User: The target is subunit IIA of a PTS lactose/cellobiose transporter from Actinomycetota: MVDKTEMMQTAMQIILHAGNGRTEIKRALVCLEEFDFAAAEQALSEAQEQIRQAHRAQTELIQSESRGEEAEFSILFVHAQDTLMTIKSEWNIAERLVGLTRSLDRRLSKLEQNRG

The starting minibinder is: SEEFEELIRLVSELMALAPDEATAIRAARIIEGAFDALSGDPEDQRRTIRRLKRAVRRMIRRLRREKAAREGREGQ

Predicted complex (target, then binder):
């Protein structure tokens, strides 16, 4: 049986990894404002690793779950899961924005050359 | 930052002392608030994190007193 302390600590690890991931997603978006695609992609890669760590922590707890305290800890896991899924959605959108911004950058560069 | 890392350590202690899920959720929201503060001005950031640290320390002291009182009654 996974005790209450272990379940709460795992939920905190999920939240910490998700928060770190969100910070890197925000950094990636700042990099896109400057058309620095390499830095944006590096930040998204770091965010993805944080999301993986959050998922790993969640999976390890599910595999060791205890029936005796499941209801109390399920509310905390719902919160942690919601946080993680929100940030994963943000990552997916940010990844698409890299592609969009790159396409726009190429079109703007062609226009700038033509106005030369 | 060192202040942010200390806050995370304090919240971990608070989570370990939490007598119920409501307290654990409050601890989680403090972590989320700390991450939100990282987006702001560095001076505001430091001020906010220090305020959160003080609040968490007060919560830890209160929970320790409550635990000790409970264990004293049970030991009687």
């Amino acid at each position: 049986m996974v005790d209450k302390t272990e379940m709460m600590q795992t939920a905190m690890q999920i939240i910490l990894h998700a928060g770190n991931g969100r910070t890197e997603i925000k950094r990636a978006l700042v990099c896109l404002e400057e058309f620095d695609f390499a830095a944006a992609e590096q930040a998204l890669s770091e965010a993805q690793e944080q999301i993986r760590q959050a998922h790993r922590a969640q999976t390890e707890l599910i595999q060791s779950e205890s029936r005796g305290e499941e209801a109390e800890f399920s509310i905390l896991f719902v919160h942690a899961q919601d946080t993680l899924m929100t940030i994963k959605s943000e990552w997916n959108i940010a990844e698409r924005l890299v592609g969009l911004t790159r396409s726009l950058d190429r079109r703007l560069s062609k226009l700038e050359q033509n106005r030369g | 930052s060192e202040e942010f890392e200390e806050l995370i350590r304090l919240v971990s202690e608070l989570m370990a002392l939490a007598p119920d899920e409501a307290t654990a959720i409050r601890a989680a929201r403090i972590i989320e608030g700390a991450f939100d503060a990282l987006s702001g001005d560095p001076e505001d950031q430091r001020r906010t994190i220090r305020r959160l640290k003080r609040a968490v320390r007060r919560m830890i002291r209160r929970l320790r007193r409550e635990k000790a009182a409970r264990e004293g009654r049970e030991g009687q």

Where do they meet?

Advisor: All structures and outcomes here are computed, not measured. The binder's first two helices lie against a largely helical site, covering target Met8, Met12, Ile15, Leu16, Ile75 and Leu76. Hydrogen bonds reach target Lys26, His79 and the backbone of Ile75 and Leu76.

User: What do S12D, E21R and S39T do? Binder Ser12 grazes target Met12, Glu21 bonds to that backbone, and Ser39 to target Lys26.

Advisor: They are predicted to be very harmful, leaving no reliable pose. Arginine probably cannot replace glutamate as an acceptor for backbone hydrogen bonds, though its effect is not isolated.

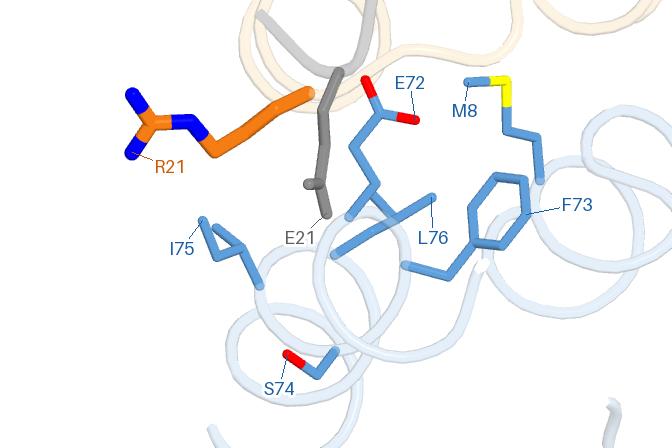
E21R overlaid on the earlier pose near target Ile75 and Leu76, with the old side chain gray, the new orange and target residues blue. The close-ups each come from a single predicted structure, whose polar contacts are dashed; the text follows the consensus of the predictions, so the two can differ.

User: And M15F, D20Y and F35S? Binder Met15 touches target Met8 and Met12, Asp20 has no lasting contact, and Phe35 covers target Leu16, Gly19 and Asn20.

Advisor: This variant is expected to be a much weaker binder. Its placement is uncertain, but serine may expose the flat patch at target Gly19.

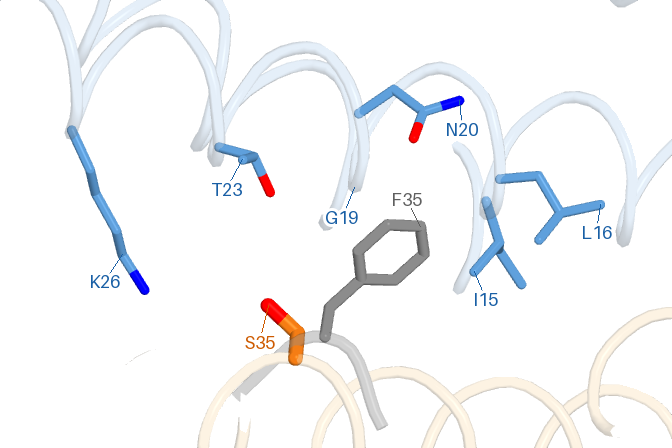
F35S overlaid on the earlier pose near target Leu16, Gly19 and Asn20.

User: What about E21F, A28Q and I31V in helix 2? Besides Glu21's backbone bonds, Ala28 skims target Ile15 and His79, and Ile31 meets target Met12, Ile15 and Leu16.

Advisor: The predicted effect is negative. No dependable pose emerges, so lost hydrogen bonds and thinner packing are only possible causes.

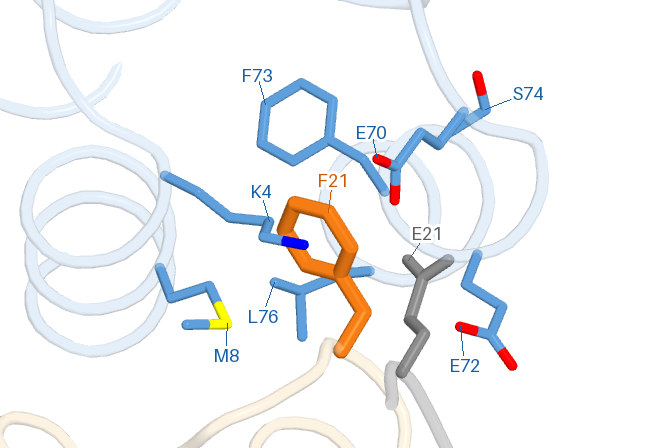
E21F near target Met8, Phe73 and Leu76.

User: How about I8M, V11M, A16G and I31M? Both isoleucines touch target Leu16, Val11 grazes target Met12, and Ala16 has no steady partner.

Advisor: A weaker binder is expected, with no clear placement. Glycine may loosen helix 1, and flexible methionines may cost more to hold still.

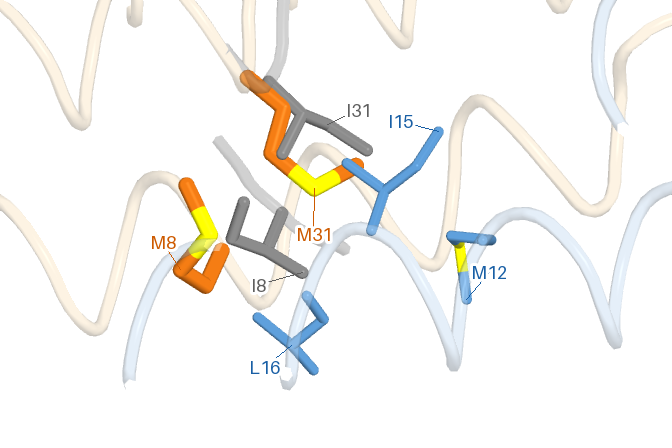
I31M and I8M near target Met12, Ile15 and Leu16.

User: And A16I, A28D and S39W? Of these binder positions, only Ser39 has a firm contact, with target Lys26.

Advisor: These are predicted to be harmful. The pose is unresolved, but Asp28 could put a charge against nonpolar target Ile15, and Trp39 gives up a bonding hydroxyl.

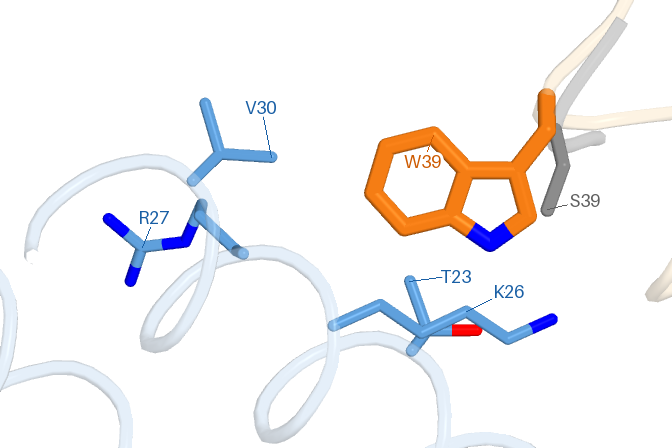
S39W overlaid on the earlier pose near target Lys26, Arg27 and Val30.

User: What of V11P, S12N, A24S and E32F? Binder Val11 and Ser12 brush target Met12, Ala24 touches target Met8, and Glu32 bonds to target His79.

Advisor: The predicted effect is strongly negative, without a trustworthy pose. Proline may disrupt helix 1, and phenylalanine cannot keep Glu32's hydrogen bond.

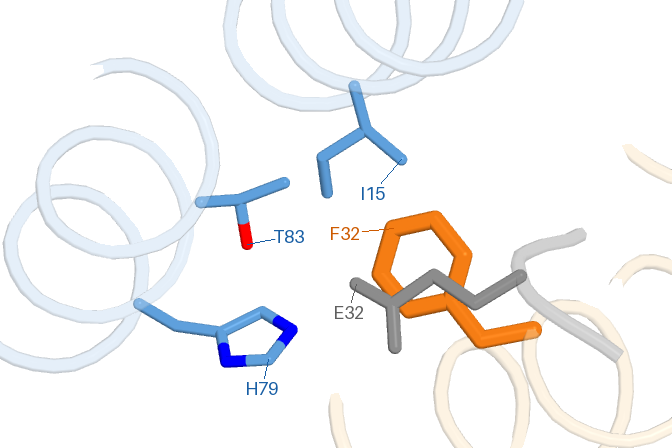
E32F overlaid on the earlier pose near target Ile15, His79 and Thr83.

User: And M15L, A18M, P19M and E32L? Binder Met15 rests on target Met8 and Met12 and Glu32 bonds to target His79, while loop residues Ala18 and Pro19 lack steady partners.

Advisor: A much weaker binder is expected. Contacts cannot be assigned, though losing the polar group at position 32 may again contribute.

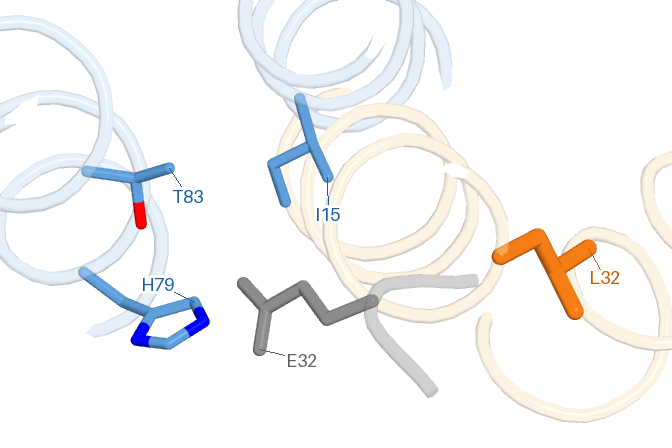
E32L overlaid on the earlier pose near target Ile15, His79 and Thr83.

User: What about I8Q, S12N and Q45I? Binder Ile8 touches target Leu16, Ser12 grazes target Met12, and Gln45 in helix 3 has no lasting contact.

Advisor: They are predicted to be very helpful, and this variant becomes the running best. Gln8 hydrogen-bonds to target Gln13 and His17, Asn12 bonds to target Gln9 and Gln13, and Ile45 touches target Thr23. Binder Phe4 settles onto target Leu16, His17 and Asn20, while binder Ile31 and Phe35 lose some packing. The two amides seem to suit the polar edge of the target helix, though the three mutations share the credit.

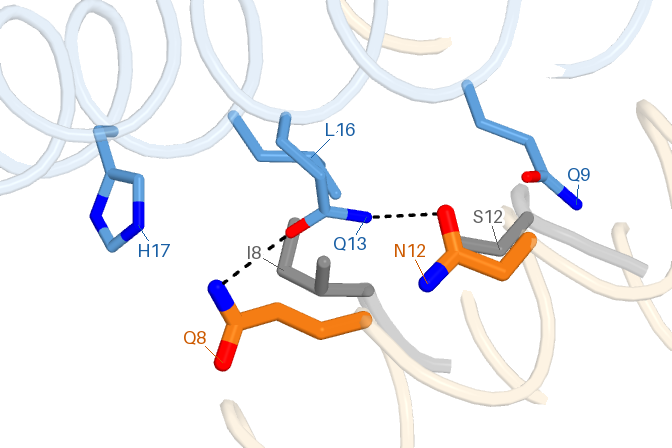
I8Q and S12N near target Gln9, Gln13 and His17, with the old binder overlaid on the new pose.

User: From there, what do M15E, I31L, E32R and I45V do? In order, the old residues touch the target at Met8, Gln9 and Met12; Leu16; Ile15 and His79; and Thr23.

Advisor: Their predicted effect is strongly negative, and the pose becomes uncertain. Burying Glu15 against the target's methionines is one plausible cost.

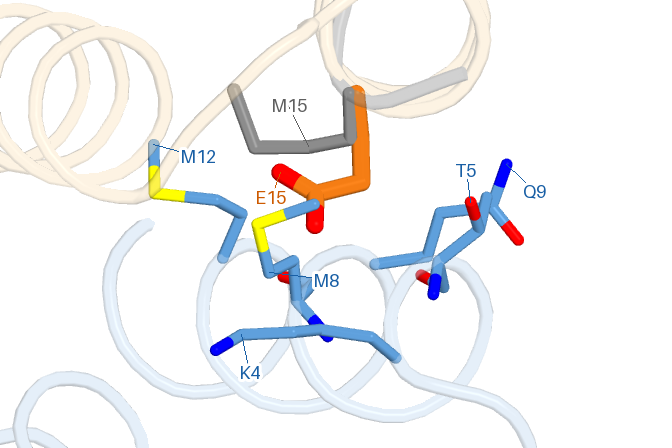
M15E overlaid on the earlier pose near target Met8, Gln9 and Met12.

User: And Q8I, A18V and E32H? Binder Gln8 bonds to target Gln13 and His17, Ala18 skims target Met8, and Glu32 engages target Ile15 and His79.

Advisor: This variant is expected to be a much weaker binder. Ile8 hardly reaches the target, Val18 still only skims it, and His32 leans on target His79 without bonding. Lost hydrogen bonds at positions 8 and 32 may together explain it.

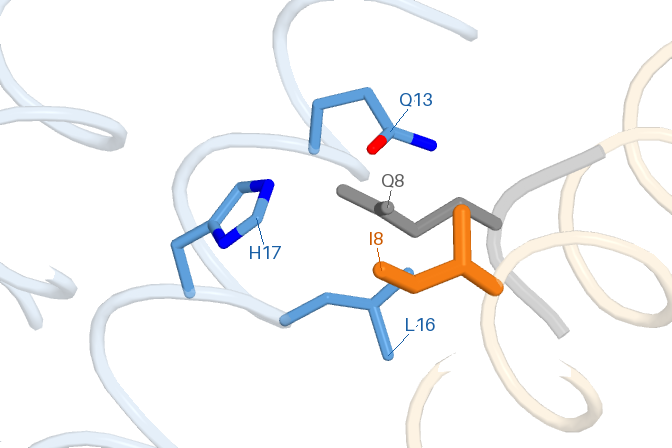
Q8I near target Gln13, Leu16 and His17.

User: How about F4H, N12S and A16V? Binder Phe4 covers target Leu16, His17 and Asn20, Asn12 bonds to target Gln9 and Gln13, and Ala16 brushes target Thr5 and Gln9.

Advisor: They are predicted to be very harmful. His4 keeps only target Asn20, Ser12 and Val16 just graze target Gln9, and binder Gln8 loses part of its hold. Helix 1 appears less well seated.

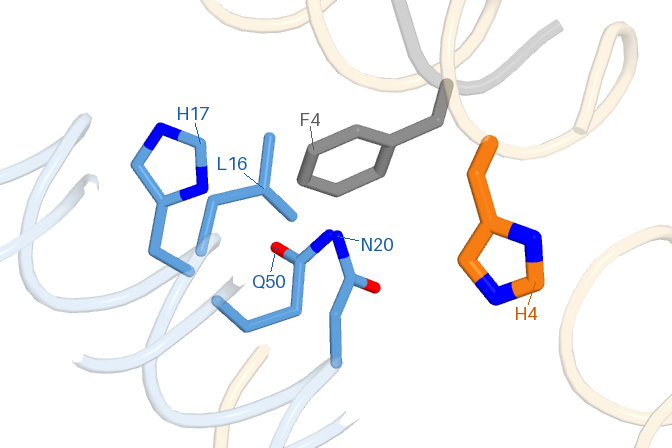
F4H near target Leu16, His17 and Asn20.

User: What of I25W, I31W and E32Q? Binder Ile25 touches target Leu76, Ile31 target Leu16, and Glu32 target Ile15 and His79.

Advisor: The predicted effect is strongly negative. No reliable pose shows why, but two tryptophans may overcrowd the face of helix 2.

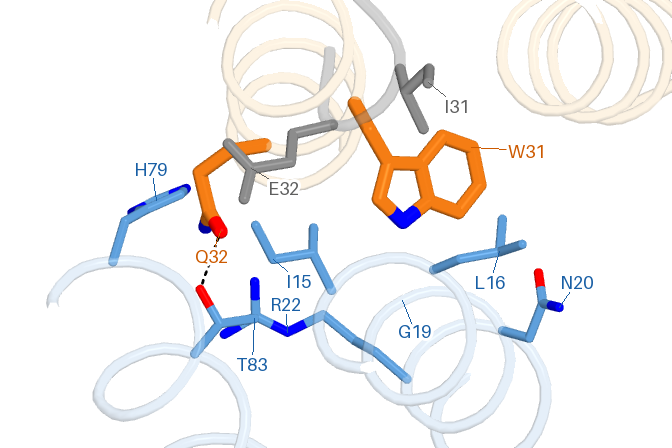
E32Q and I31W near target Ile15, Leu16 and His79.

User: And I25L, E32Q, L38T and I45Q? Binder Ile25 and Glu32 have those same partners, Leu38 and Ile45 touch target Thr23, and Leu38 makes a backbone hydrogen bond with target Lys26.

Advisor: This variant is expected to be a stronger binder and becomes the running best. Leu25 adds target Ile75, Gln32 bonds to target Thr83 as well as His79, and Gln45 bonds to target Asn20 and Thr23. Thr38 keeps its predecessor's contacts. The added hydrogen bonds plausibly help, though no mutation is isolated. Position 45 is now back to its starting residue.

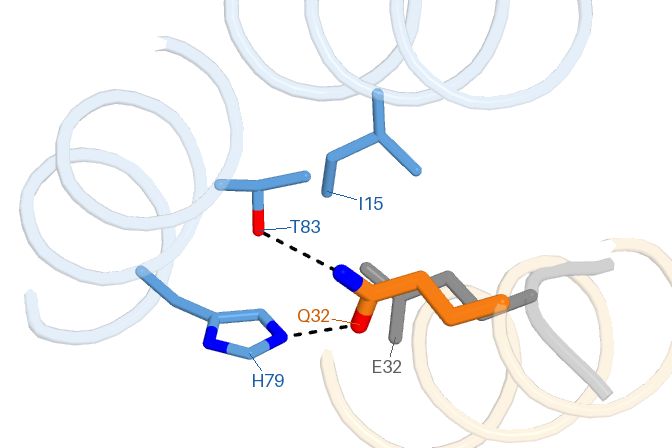
E32Q near target Ile15, His79 and Thr83.

User: On that design, what about Q8S, V11R, A16S and G40Y? Binder Gln8 bonds to target Gln13 and His17, Val11 rests on target Met12 and Leu16, and Ala16 and Gly40 make only glancing contact.

Advisor: These are predicted to be very harmful, with no settled pose. Serine may be too short for glutamine's bonds, and arginine brings charge to a nonpolar patch.

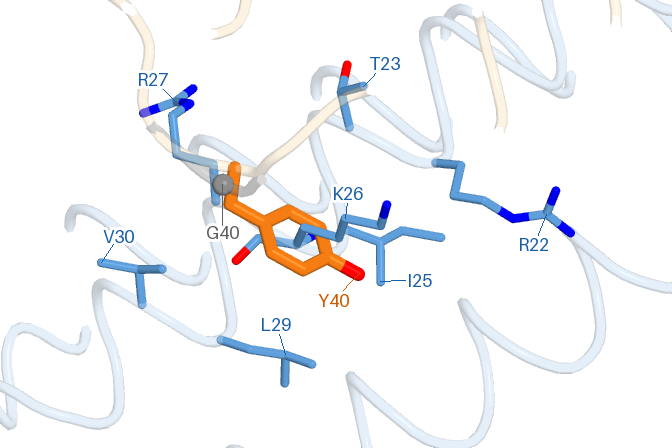
G40Y overlaid on the earlier pose near target Thr23, Lys26, Arg27 and Val30.

User: And Q8Y, A24V and S39Q? Besides Gln8's bonds, binder Ala24 touches target Met8, and Ser39 now only brushes target Lys26.

Advisor: A weaker binder is expected. Tyr8 bonds to target Gln13 but not His17, Val24 leaves target Met8, and Gln39 grazes target Val30. Binder Asn12 loses its hydrogen bonds, suggesting that larger side chains shift the fit.

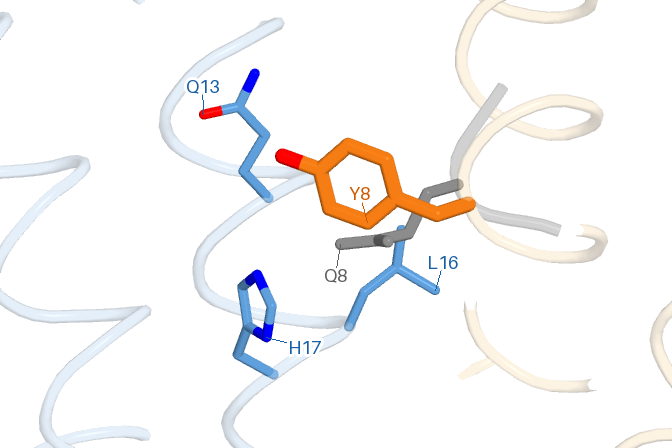
Q8Y near target Gln13, Leu16 and His17.

User: What do Q8V, A16P and Q32H do? Binder Gln8 bonds to target Gln13 and His17, Gln32 to target His79 and Thr83, and Ala16 skims target Thr5.

Advisor: The predicted effect is negative. Pro16 gains packing with target Thr5, but neither Val8 nor His32 hydrogen-bonds to the target, which probably outweighs that gain.

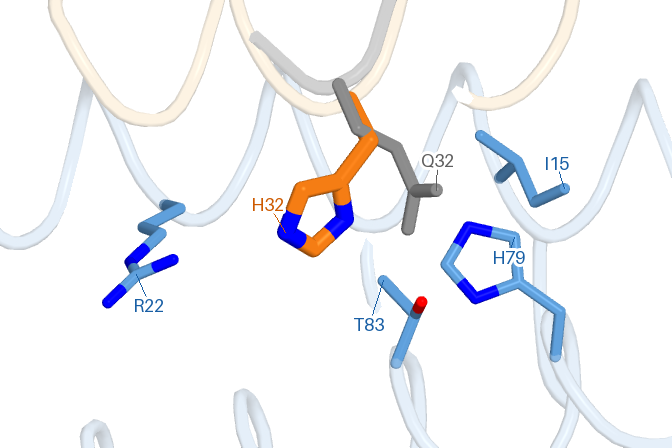
Q32H near target Ile15, His79 and Thr83.

User: How about Q8R, E21N, A24M and Q32N? Besides those glutamines' bonds, binder Glu21 bonds to target Ser74 and the adjoining backbone, and Ala24 touches target Met8.

Advisor: They are predicted to be harmful. Arg8 still bonds to target Gln13 and Met24 keeps target Met8, but both asparagines lose the old hydrogen bonds, perhaps because they are too short.

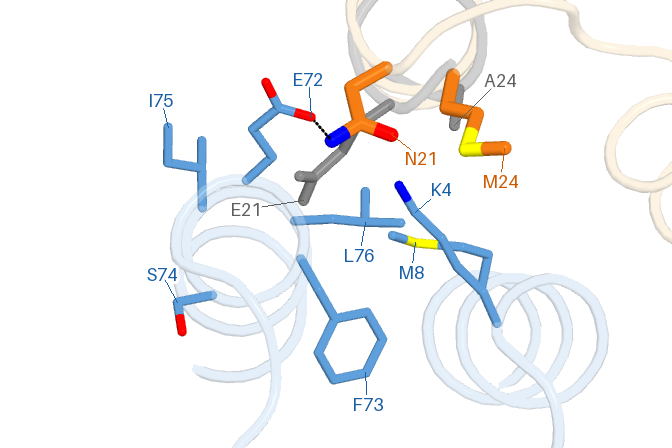
E21N and A24M near target Met8, Glu72, Ser74 and Leu76.

User: And Q8M, E21W and A37Q? Binder Gln8 and Glu21 make the bonds just described, while Ala37 grazes target Lys26.

Advisor: The combination is predicted to be harmless, with no clear gain, so the running best stays. Met8 lies against target Leu16 and His17, and Gln37 has no steady partner. Trp21 spreads across a patch including target Met7, Met8, Phe73 and Leu76, which may offset the lost hydrogen bonds.

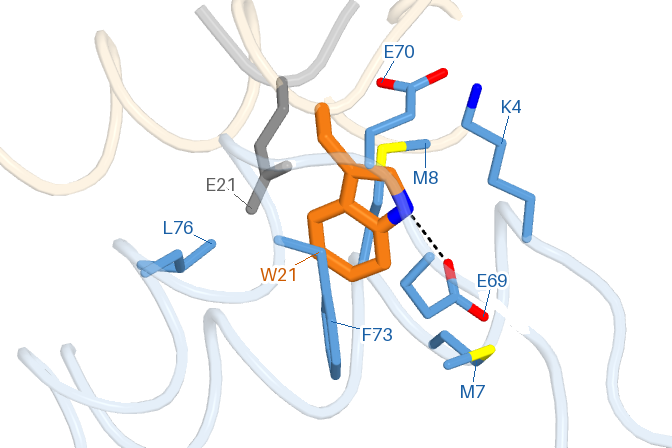
E21W near target Met7, Met8, Phe73 and Leu76.

User: What of F4L, Q8I, L25I and Q32E? In order, the old residues meet the target at Leu16, His17 and Asn20; Gln13, Leu16 and His17; Ile75 and Leu76; and Ile15, His79 and Thr83.

Advisor: The predicted effect is about neutral, and the running best is kept. Leu4 retains only target Asn20, Ile8 packs without hydrogen bonds, Ile25 loses target Ile75, and Glu32 loses target Thr83. The contacts do not explain why this costs so little.

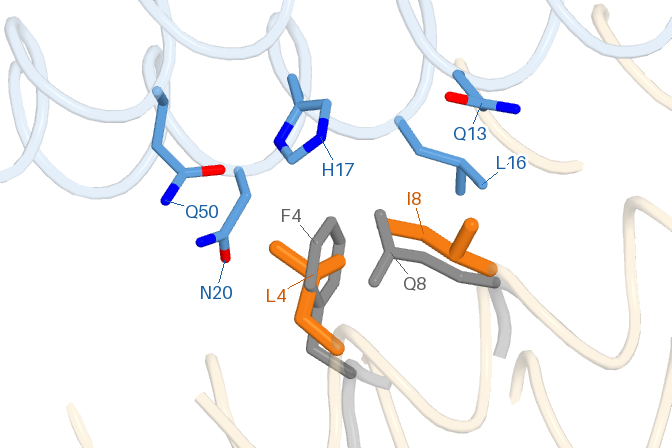
Q8I and F4L near target Gln13, Leu16, His17 and Asn20.

User: Which design is best overall?

Advisor: The one carrying I8Q, S12N, I25L, E32Q and L38T, expected to be a much stronger binder than the start: SEEFEELQRLVNELMALAPDEATALRAARIIQGAFDATSGDPEDQRRTIRRLKRAVRRMIRRLRREKAAREGREGQ

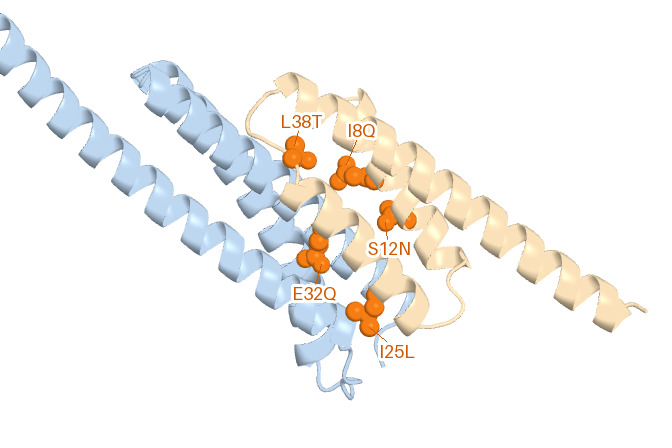
The final complex, with the target pale blue, the binder pale orange and side chains that differ from the start as orange spheres.

User: What does this target want from a binder?

Advisor: The predictions favor a nonpolar center bordered by hydrogen bonds. Binder Phe4, Leu7, Val11, Met15, Ala24, Ala28 and Ile31 cover target Met8, Met12 and Leu16. Binder Leu25 meets target Ile75 and Leu76, and the ring of Phe35 lies over target Gly19.

Around that center, they favor amides at binder positions 8 and 12 for target Gln9, Gln13 and His17, at 32 for target His79 and Thr83, and at 45 for target Asn20 and Thr23. Binder Glu21 holds the backbone beside target Ser74, and Asp36 pairs with target Arg22. There is some latitude, since tryptophan at 21 and methionine or isoleucine at 8 are tolerated in certain combinations.

The predictions disfavor charge at binder positions 11, 15 and 28, a small residue at 35, great bulk at 31, and side chains at 32 that lose the bond to target His79. Because every variant combines mutations, each preference remains an inference.